The target is NirD, the small subunit of nitrite reductase from Pseudomonadota.

Target sequence: MDKMTNWTDICDVNDILPNSGRAALYGGEQVAIFRITRNGKDAYFAVGNYDPCSGANVMSRGIVGNIGDKTVVASPVYKQHFCLDTGECLEEGQNLKTWPVRVEGDRVLLTS

Starting antibody Fv, numbered sequentially along each chain: VH: QVQLQESGPGLVKPSQTLSLTCSFSGFPLTDEVDMDGWIRQPSGKGLEWLAHILWDDGTNYNPSLKSRLTISKDTSKNQVSLKITSVTAADTAVYFCAHADYDVLVLAYWGQGTLVTVSS VL: DIQMTQSTSSLSASVGDRVTITCRASQSVAFGLNWYQQKPGKAVKLLIYYVSNLQSGVPSRFSGSGSGTDYTLTISSLQQEDFATYFCQQDLGKHWTFGQGTKLEIK

Modelled complex:
Amino acid sequence: MDKMTNWTDICDVNDILPNSGRAALYGGEQVAIFRITRNGKDAYFAVGNYDPCSGANVMSRGIVGNIGDKTVVASPVYKQHFCLDTGECLEEGQNLKTWPVRVEGDRVLLTS
Amino acid sequence: QVQLQESGPGLVKPSQTLSLTCSFSGFPLTDEVDMDGWIRQPSGKGLEWLAHILWDDGTNYNPSLKSRLTISKDTSKNQVSLKITSVTAADTAVYFCAHADYDVLVLAYWGQGTLVTVSS
Amino acid sequence: DIQMTQSTSSLSASVGDRVTITCRASQSVAFGLNWYQQKPGKAVKLLIYYVSNLQSGVPSRFSGSGSGTDYTLTISSLQQEDFATYFCQQDLGKHWTFGQGTKLEIK
Repeated sequence: MDKMTNWTDICDVNDILPNSGRAALYGGEQVAIFRITRNGKDAYFAVGNYDPCSGANVMSRGIVGNIGDKTVVASPVYKQHFCLDTGECLEEGQNLKTWPVRVEGDRVLLTS
Repeated sequence: QVQLQESGPGLVKPSQTLSLTCSFSGFPLTDEVDMDGWIRQPSGKGLEWLAHILWDDGTNYNPSLKSRLTISKDTSKNQVSLKITSVTAADTAVYFCAHADYDVLVLAYWGQGTLVTVSS
Repeated sequence: DIQMTQSTSSLSASVGDRVTITCRASQSVAFGLNWYQQKPGKAVKLLIYYVSNLQSGVPSRFSGSGSGTDYTLTISSLQQEDFATYFCQQDLGKHWTFGQGTKLEIK
């Protein structure tokens, strides 16, 4: 229900480089927000910054890419791949939590 | 600039424990996350990964060397150490330490290596 | 464990040549593939990480490609300083392996 959802202003779209991530605090949690640029269009995804495979808050530094039809981020430590849209770990391991992301004007917004 | 220097005994007798130390310098702290590893190379042969240790003292070891390896870190001295027990002539090699780049945890910085010879 | 095979142990080439070095994994490494350069008596140098990303300070004549089990390192126009041994390495997960190395020699 979009009208009832509280959206929090996090950053400018240009604070996140194309095809990379930036960490932010939201609701007491570290969230990695990714900007994926394809064919001149941006899509934004938010996943937990905590990498359950390595035990560190590093997912914002992960390597973005594709495996099949899935847009993924690889842990910078052990290279496990997580789907940016669902948080699903493609290897053996725990999934990442995800948050809805919206862009309004030049601002990136998160909600719970 | 990160600089790494291996230190070791040069010569070790069979069945003894080989102890190696890697000293780090020039790197600004930082960072929540880094990784250090040990790799060896017997004369005329390839590189063999031995172990790595994370900033939180988590460790991973080459399974073919089983429980002969111990990696440890002393953050107060900026040192990482490797012990190899029950050495044989097959452990004769140049031993390298290496450090992972903060942005992408891949072994971007390597020491020059130290030769260890296992001989009676 | 994942085995990394460089089927060519030694390769002869001349300055100016285009050189391709191959690496095969025993199972998919899902782009967890790096390339290193070693010259005699020198520290090992990272060239390429995550298949195709060029490490800072590495000349643009080096490139990497591949997916799944098959990966290549290419040197587009060989220079005198490129004569060295080249290793691939997989770093998917907690147990890492290197290929045997490919020595690039002066023809």

All structures and binding effects here are model predictions, not experimental findings.

The first mutant combines heavy-chain Tyr102Arg with light-chain Gly93Ala, and it underperforms the starting design in silico. Originally, Tyr102 rests against and hydrogen-bonds to target Arg61, while Gly93 shares a backbone hydrogen bond with target Tyr78. The mutant cannot be placed reliably on NirD. Repulsion between the arginines is plausible, but either change could be responsible. The starting design remains the parent.

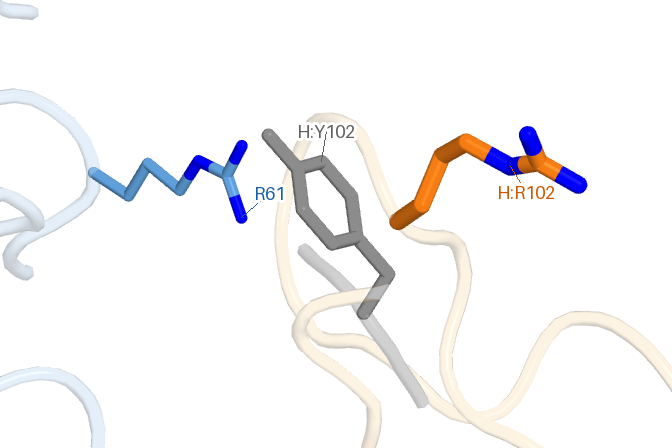
Heavy-chain Tyr102Arg beside target Arg61, with the old side chain in gray, the new one in orange and the target in blue. Throughout, dashed lines are the polar contacts of just the one model drawn; the discussion ignores those that don't recur across predictions.

Heavy-chain Val33Leu with light-chain Ala30Tyr is expected to enhance affinity. Leu33 touches target Val58, as valine does. Tyr30 trades alanine's backbone hydrogen bond to target His81 for broad contact with Ile67, His81, Leu90 and Glu91, and light-chain Phe31 takes over that bond. The added coverage may outweigh heavy-chain Trp55 leaving target Ser54 and Ala56. Both changes carry forward.

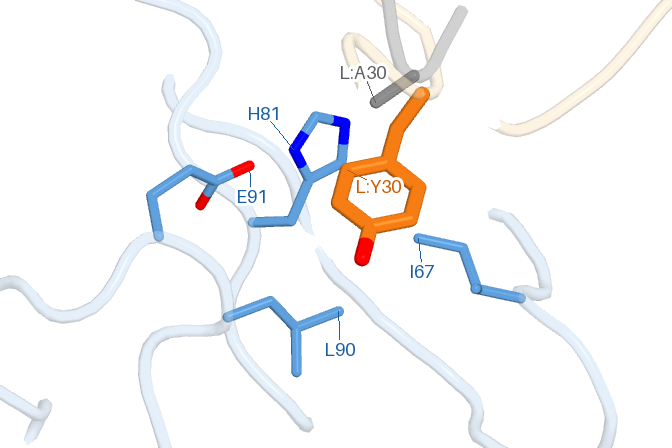
Light-chain Ala30Tyr with target Ile67, His81, Leu90 and Glu91.

With light-chain Lys94Leu, the antibody is far less likely to bind, by the model. The parent's lysine lies against target Tyr78, whereas the mutant has no dependable binding geometry. Leucine may suit this spot poorly in shape or polarity, but there are no new contacts from which to judge. The parent is kept.

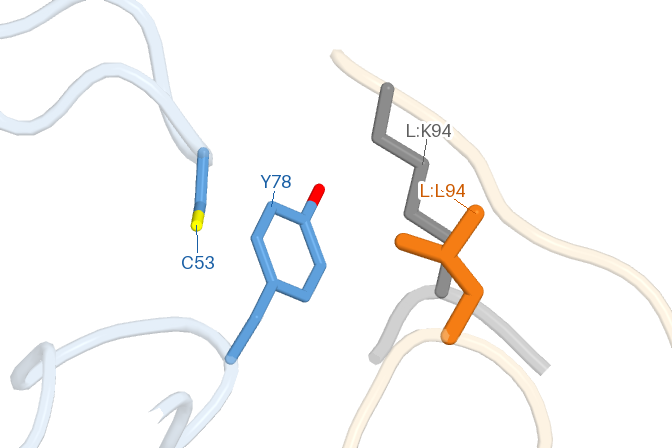
Light-chain Lys94Leu with target Cys53 and Tyr78.

Light-chain Leu92Tyr outperforms the parent in silico. Tyrosine preserves leucine's contacts with target Lys79 and Glu91 and adds a hydrogen bond to Glu91. A ring tipped with a hydroxyl probably suits these long, charged side chains better than a purely nonpolar group does. Among other shifts, heavy-chain His52 gains a hydrogen bond to target Tyr78, and heavy-chain Leu105 loses its backbone bond to target Lys79. This mutant becomes the parent.

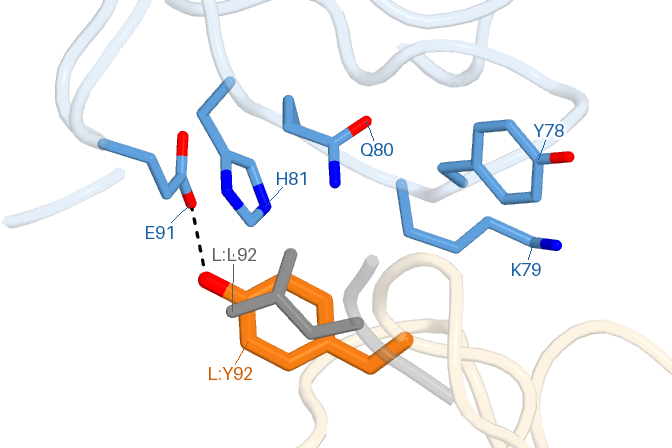
Light-chain Leu92Tyr with target Tyr78, Lys79, Gln80, His81 and Glu91.

Pairing light-chain Gly32Trp with light-chain Lys94Arg makes binding more likely, by the model. Glycine only grazes target Lys79, but tryptophan spreads across Ile63, Ala74, Lys79 and His81 and hydrogen-bonds to His81. Its large ring appears to fill unused space over the target's strands. Arg94 stays against target Tyr78 and adds hydrogen bonds to that residue and to the backbone of target Cys53. Either change could supply the gain, and both are retained.

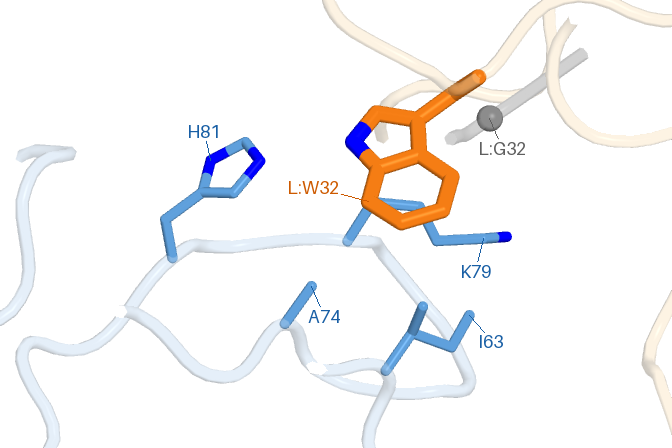
Light-chain Gly32Trp with target Ile63, Ala74, Lys79 and His81.

The heavy-chain changes Asp56Asn, Gly58Lys, Asn60Asp and Ala100Val are together expected to enhance affinity. Asn56 turns a faint contact with target Ser54 into a hydrogen bond to its backbone. Where glycine has no lasting contact, Lys58 reaches target Ser54 and Tyr78 and bonds to the Cys53 backbone. Asp60 keeps the hydrogen bond to target Tyr78 and also leans against it, while position 100 stays off the interface. Elsewhere, heavy-chain Asp31 gains a salt bridge to target Arg61 as heavy-chain Tyr102 loses its backbone bond there. Donors reaching the target loop's backbone plausibly help, though no change is isolated. All four pass into the new parent.

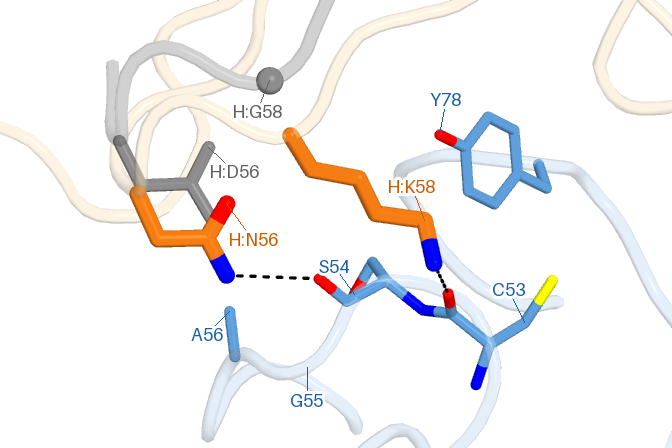
Heavy-chain Gly58Lys and Asp56Asn with target Cys53, Ser54, Gly55, Ala56 and Tyr78.

Heavy-chain Asp36Ile plus Tyr102Pro performs about like the parent in silico. Neither residue at position 36 engages NirD, and Tyr102 by now only brushes target Arg61, as does proline, so there is probably little to lose. Heavy-chain Leu54 gives up contacts with the target loops, while heavy-chain Glu32 meets target Val58. Neither change is kept.

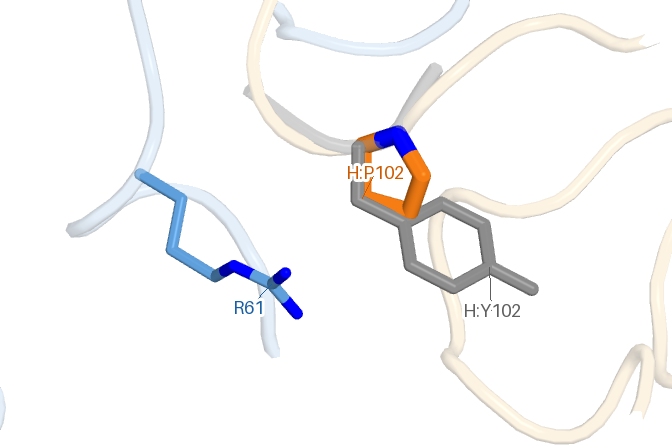
Heavy-chain Tyr102Pro with target Arg61.

Heavy-chain Met35Ala is expected to leave affinity essentially unchanged. Alanine loses methionine's contacts with target Val77 and Tyr78. Meanwhile, heavy-chain Glu32 replaces Asp31 as the salt-bridge partner of target Arg61 and, along with heavy-chain Trp55, touches target Val58. The methionine contacts seem either dispensable or compensated. The parent stands.

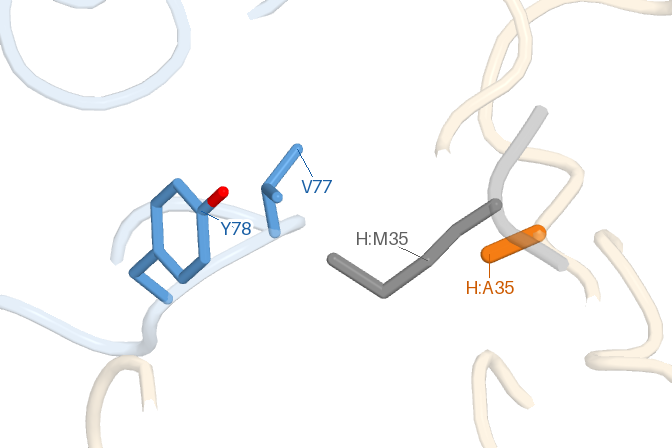
Heavy-chain Met35Ala with target Val77 and Tyr78.

A mutant carrying heavy-chain Leu33Gly and Lys58Ser underperforms in silico. Leucine sits against target Val58, Arg61 and Pro76, whereas glycine merely skims the surface. Serine loses lysine's bond to the target Cys53 backbone and its contacts with Ser54 and Tyr78. Both replacements look too short to hold their patches, although their costs cannot be separated. The parent is unchanged.

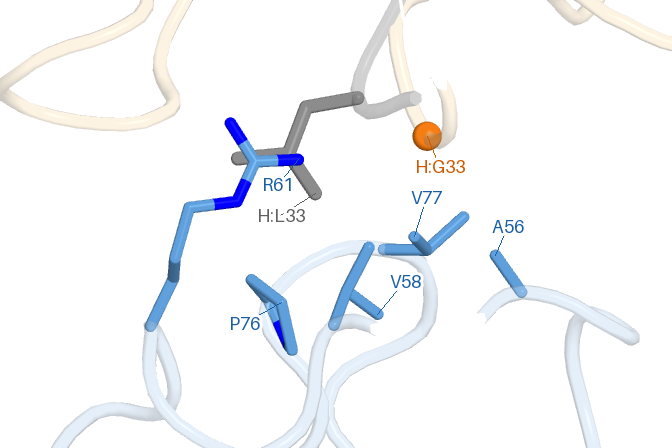
Heavy-chain Leu33Gly with target Ala56, Val58, Arg61, Pro76 and Val77.

Light-chain Arg94Val is about as likely to bind as the parent, by the model. Valine still touches target Tyr78 but drops the bond to the Cys53 backbone, and heavy-chain Lys58 gains a hydrogen bond to target Tyr78. A positive charge at position 94 therefore seems unnecessary in this parent. The earlier leucine result may reflect its different shape or the absence of later additions such as Lys58. Arg94 stays.

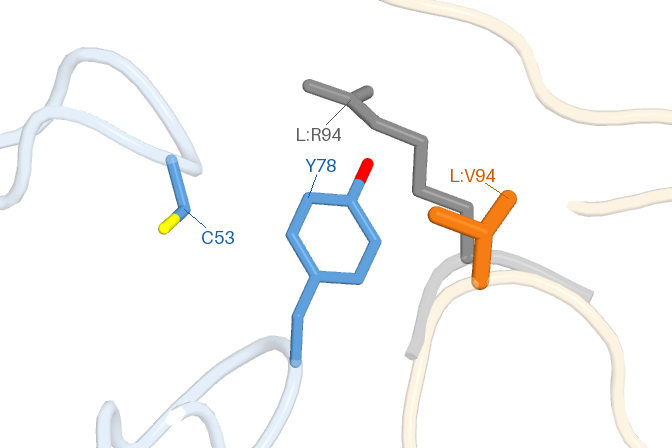
Light-chain Arg94Val with target Cys53 and Tyr78.

Combining heavy-chain Asp34Ser, Met35Ala and Val106Ala with light-chain Val29Ile makes little difference in silico. Of the replaced residues, only Met35 has persistent target contacts, with Val77 and Tyr78, and none of the new residues has any. Heavy-chain Glu32 again takes over the salt bridge to target Arg61, echoing Met35Ala alone. These changes are set aside.

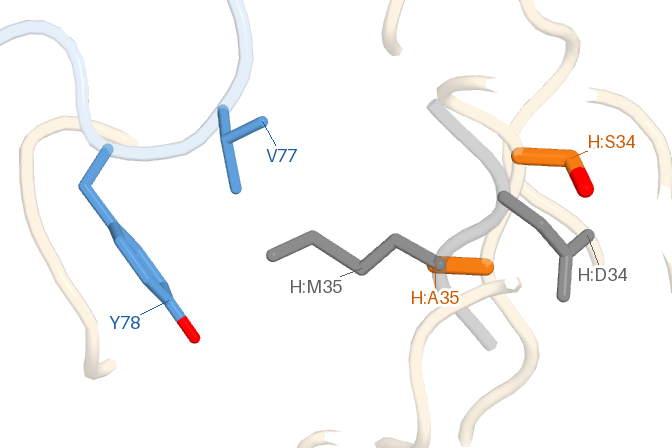
Heavy-chain Met35Ala and Asp34Ser with target Val77 and Tyr78.

Light-chain Tyr30Leu together with light-chain Gly93Tyr is expected to reduce affinity. Leu30 keeps contact with target His81 but no longer reaches Ile67. Tyr93 preserves the backbone bond to target Tyr78 and adds contact with that residue and Cys53. The cost may come from uncovering Ile67 or from losing glycine's conformational freedom, and the contacts do not settle which. The parent is retained.

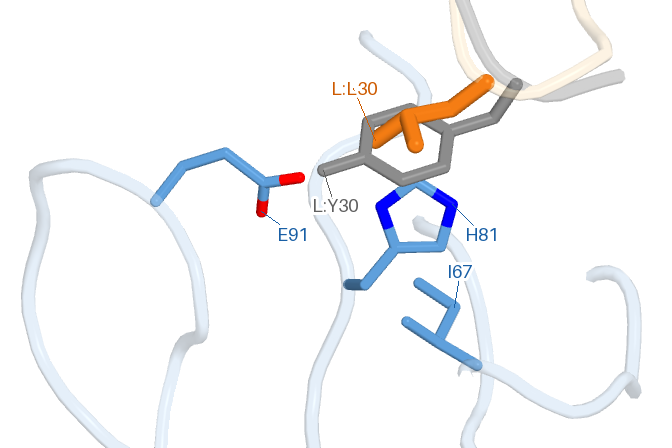
Light-chain Tyr30Leu with target Ile67, His81 and Glu91.

With heavy-chain Asp31Gly and Leu105Tyr, the model finds binding less likely. Glycine removes the salt bridge to target Arg61. Tyr105 lies against target Ile63 and Pro76, like leucine, but lacks the backbone bond to Lys79. Both interactions also vanish with Met35Ala at no clear cost, so their loss is an incomplete explanation, and tyrosine's bulk or glycine's flexibility may contribute. Neither change carries forward.

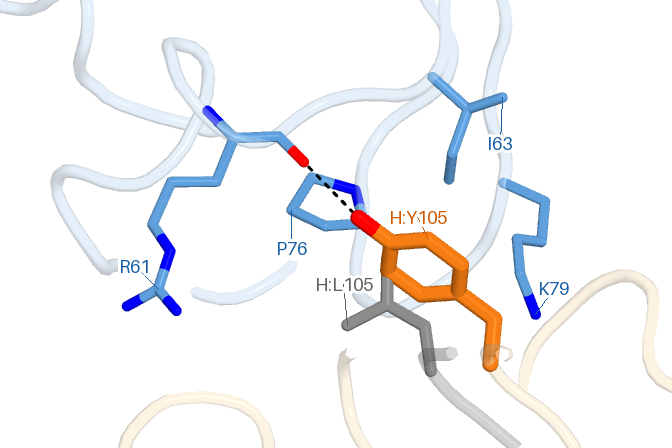
Heavy-chain Leu105Tyr with target Arg61, Ile63, Pro76 and Lys79.

Heavy-chain Glu32Ile and Asp36Ile leave the expected affinity about level. Ile32 gives up glutamate's hydrogen bond to the backbone of target Asn57 and only grazes Val58 and Arg61, while position 36 remains out of contact. The heavy-chain Asp31 salt bridge also disappears, but heavy-chain Trp55 gains contact with target Val58 and Val77, perhaps offsetting the losses. The parent stays as it is.

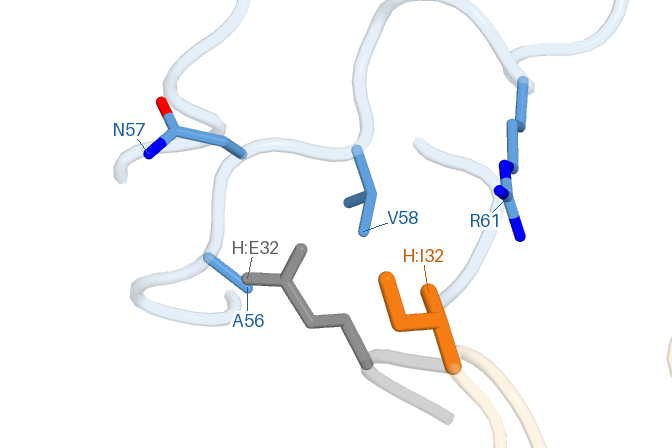
Heavy-chain Glu32Ile with target Ala56, Asn57, Val58 and Arg61.

The reversion heavy-chain Leu33Val roughly matches the parent in silico. Valine meets target Val58, Arg61 and Pro76, just as leucine does, so either branched nonpolar residue appears sufficient. This suggests that light-chain Ala30Tyr matters more in the earlier pairing with Val33Leu, although the background now differs. Leu33 is kept.

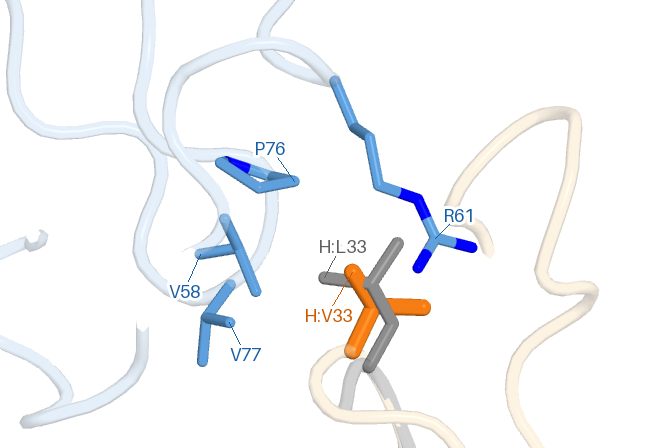
Heavy-chain Leu33Val with target Val58, Arg61, Pro76 and Val77.

The best design overall is the standing parent, with heavy-chain Val33Leu, Asp56Asn, Gly58Lys, Asn60Asp and Ala100Val, and light-chain Ala30Tyr, Gly32Trp, Leu92Tyr and Lys94Arg. It far outperforms the starting design in silico, and its interface is predicted with confidence.

Final sequence: VH: QVQLQESGPGLVKPSQTLSLTCSFSGFPLTDELDMDGWIRQPSGKGLEWLAHILWNDKTDYNPSLKSRLTISKDTSKNQVSLKITSVTAADTAVYFCAHVDYDVLVLAYWGQGTLVTVSS VL: DIQMTQSTSSLSASVGDRVTITCRASQSVYFWLNWYQQKPGKAVKLLIYYVSNLQSGVPSRFSGSGSGTDYTLTISSLQQEDFATYFCQQDYGRHWTFGQGTKLEIK

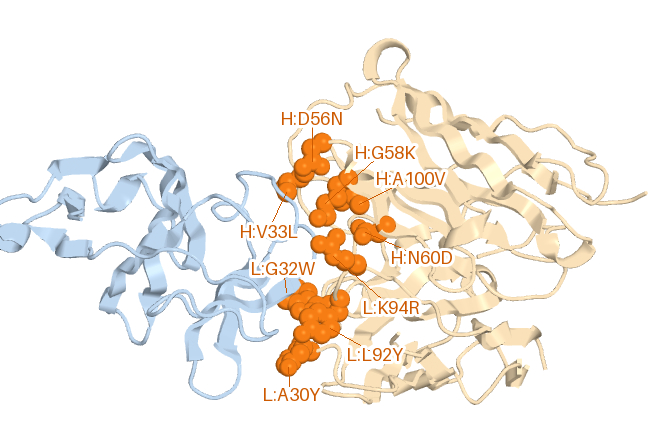
The whole final complex, with NirD in pale blue, the antibody in pale orange and side chains that differ from the start as orange spheres.

Against NirD, the predictions favor light-chain aromatics that can also hydrogen-bond, laid over the target's strands and neighboring Glu91. The cleanest evidence is for light-chain Tyr92, beside target Lys79 and bonded to Glu91. Light-chain Trp32 over target Ile63, Ala74 and His81, and light-chain Tyr30 over target Ile67 and His81, have support from paired changes. Light-chain Asp91 supplies a salt bridge to target Lys79, though its contribution is untested.

Along the target's loops, the predictions favor hydrogen-bonding side chains with enough reach. Heavy-chain Asn56, Lys58 and Asp60, supported as a group, engage target Tyr78 and the backbone of Cys53 and Ser54. Medium nonpolar residues suit the surface around target Pro76, with leucine or valine at heavy-chain 33 and leucine at heavy-chain 105. Heavy-chain positions 32, 34, 35, 36, 102 and 106 tolerate the replacements tried in the final background, so a visible contact is not always a needed one.

The clearest change to avoid is leucine at light-chain 94, although valine is tolerated there in a later parent. Less certainly, because each comes with another change, the predictions disfavor replacing light-chain Gly93, shrinking light-chain Tyr30, cutting heavy-chain 31, 33 or 58 back to very small residues, and placing arginine at heavy-chain 102 or tyrosine at heavy-chain 105.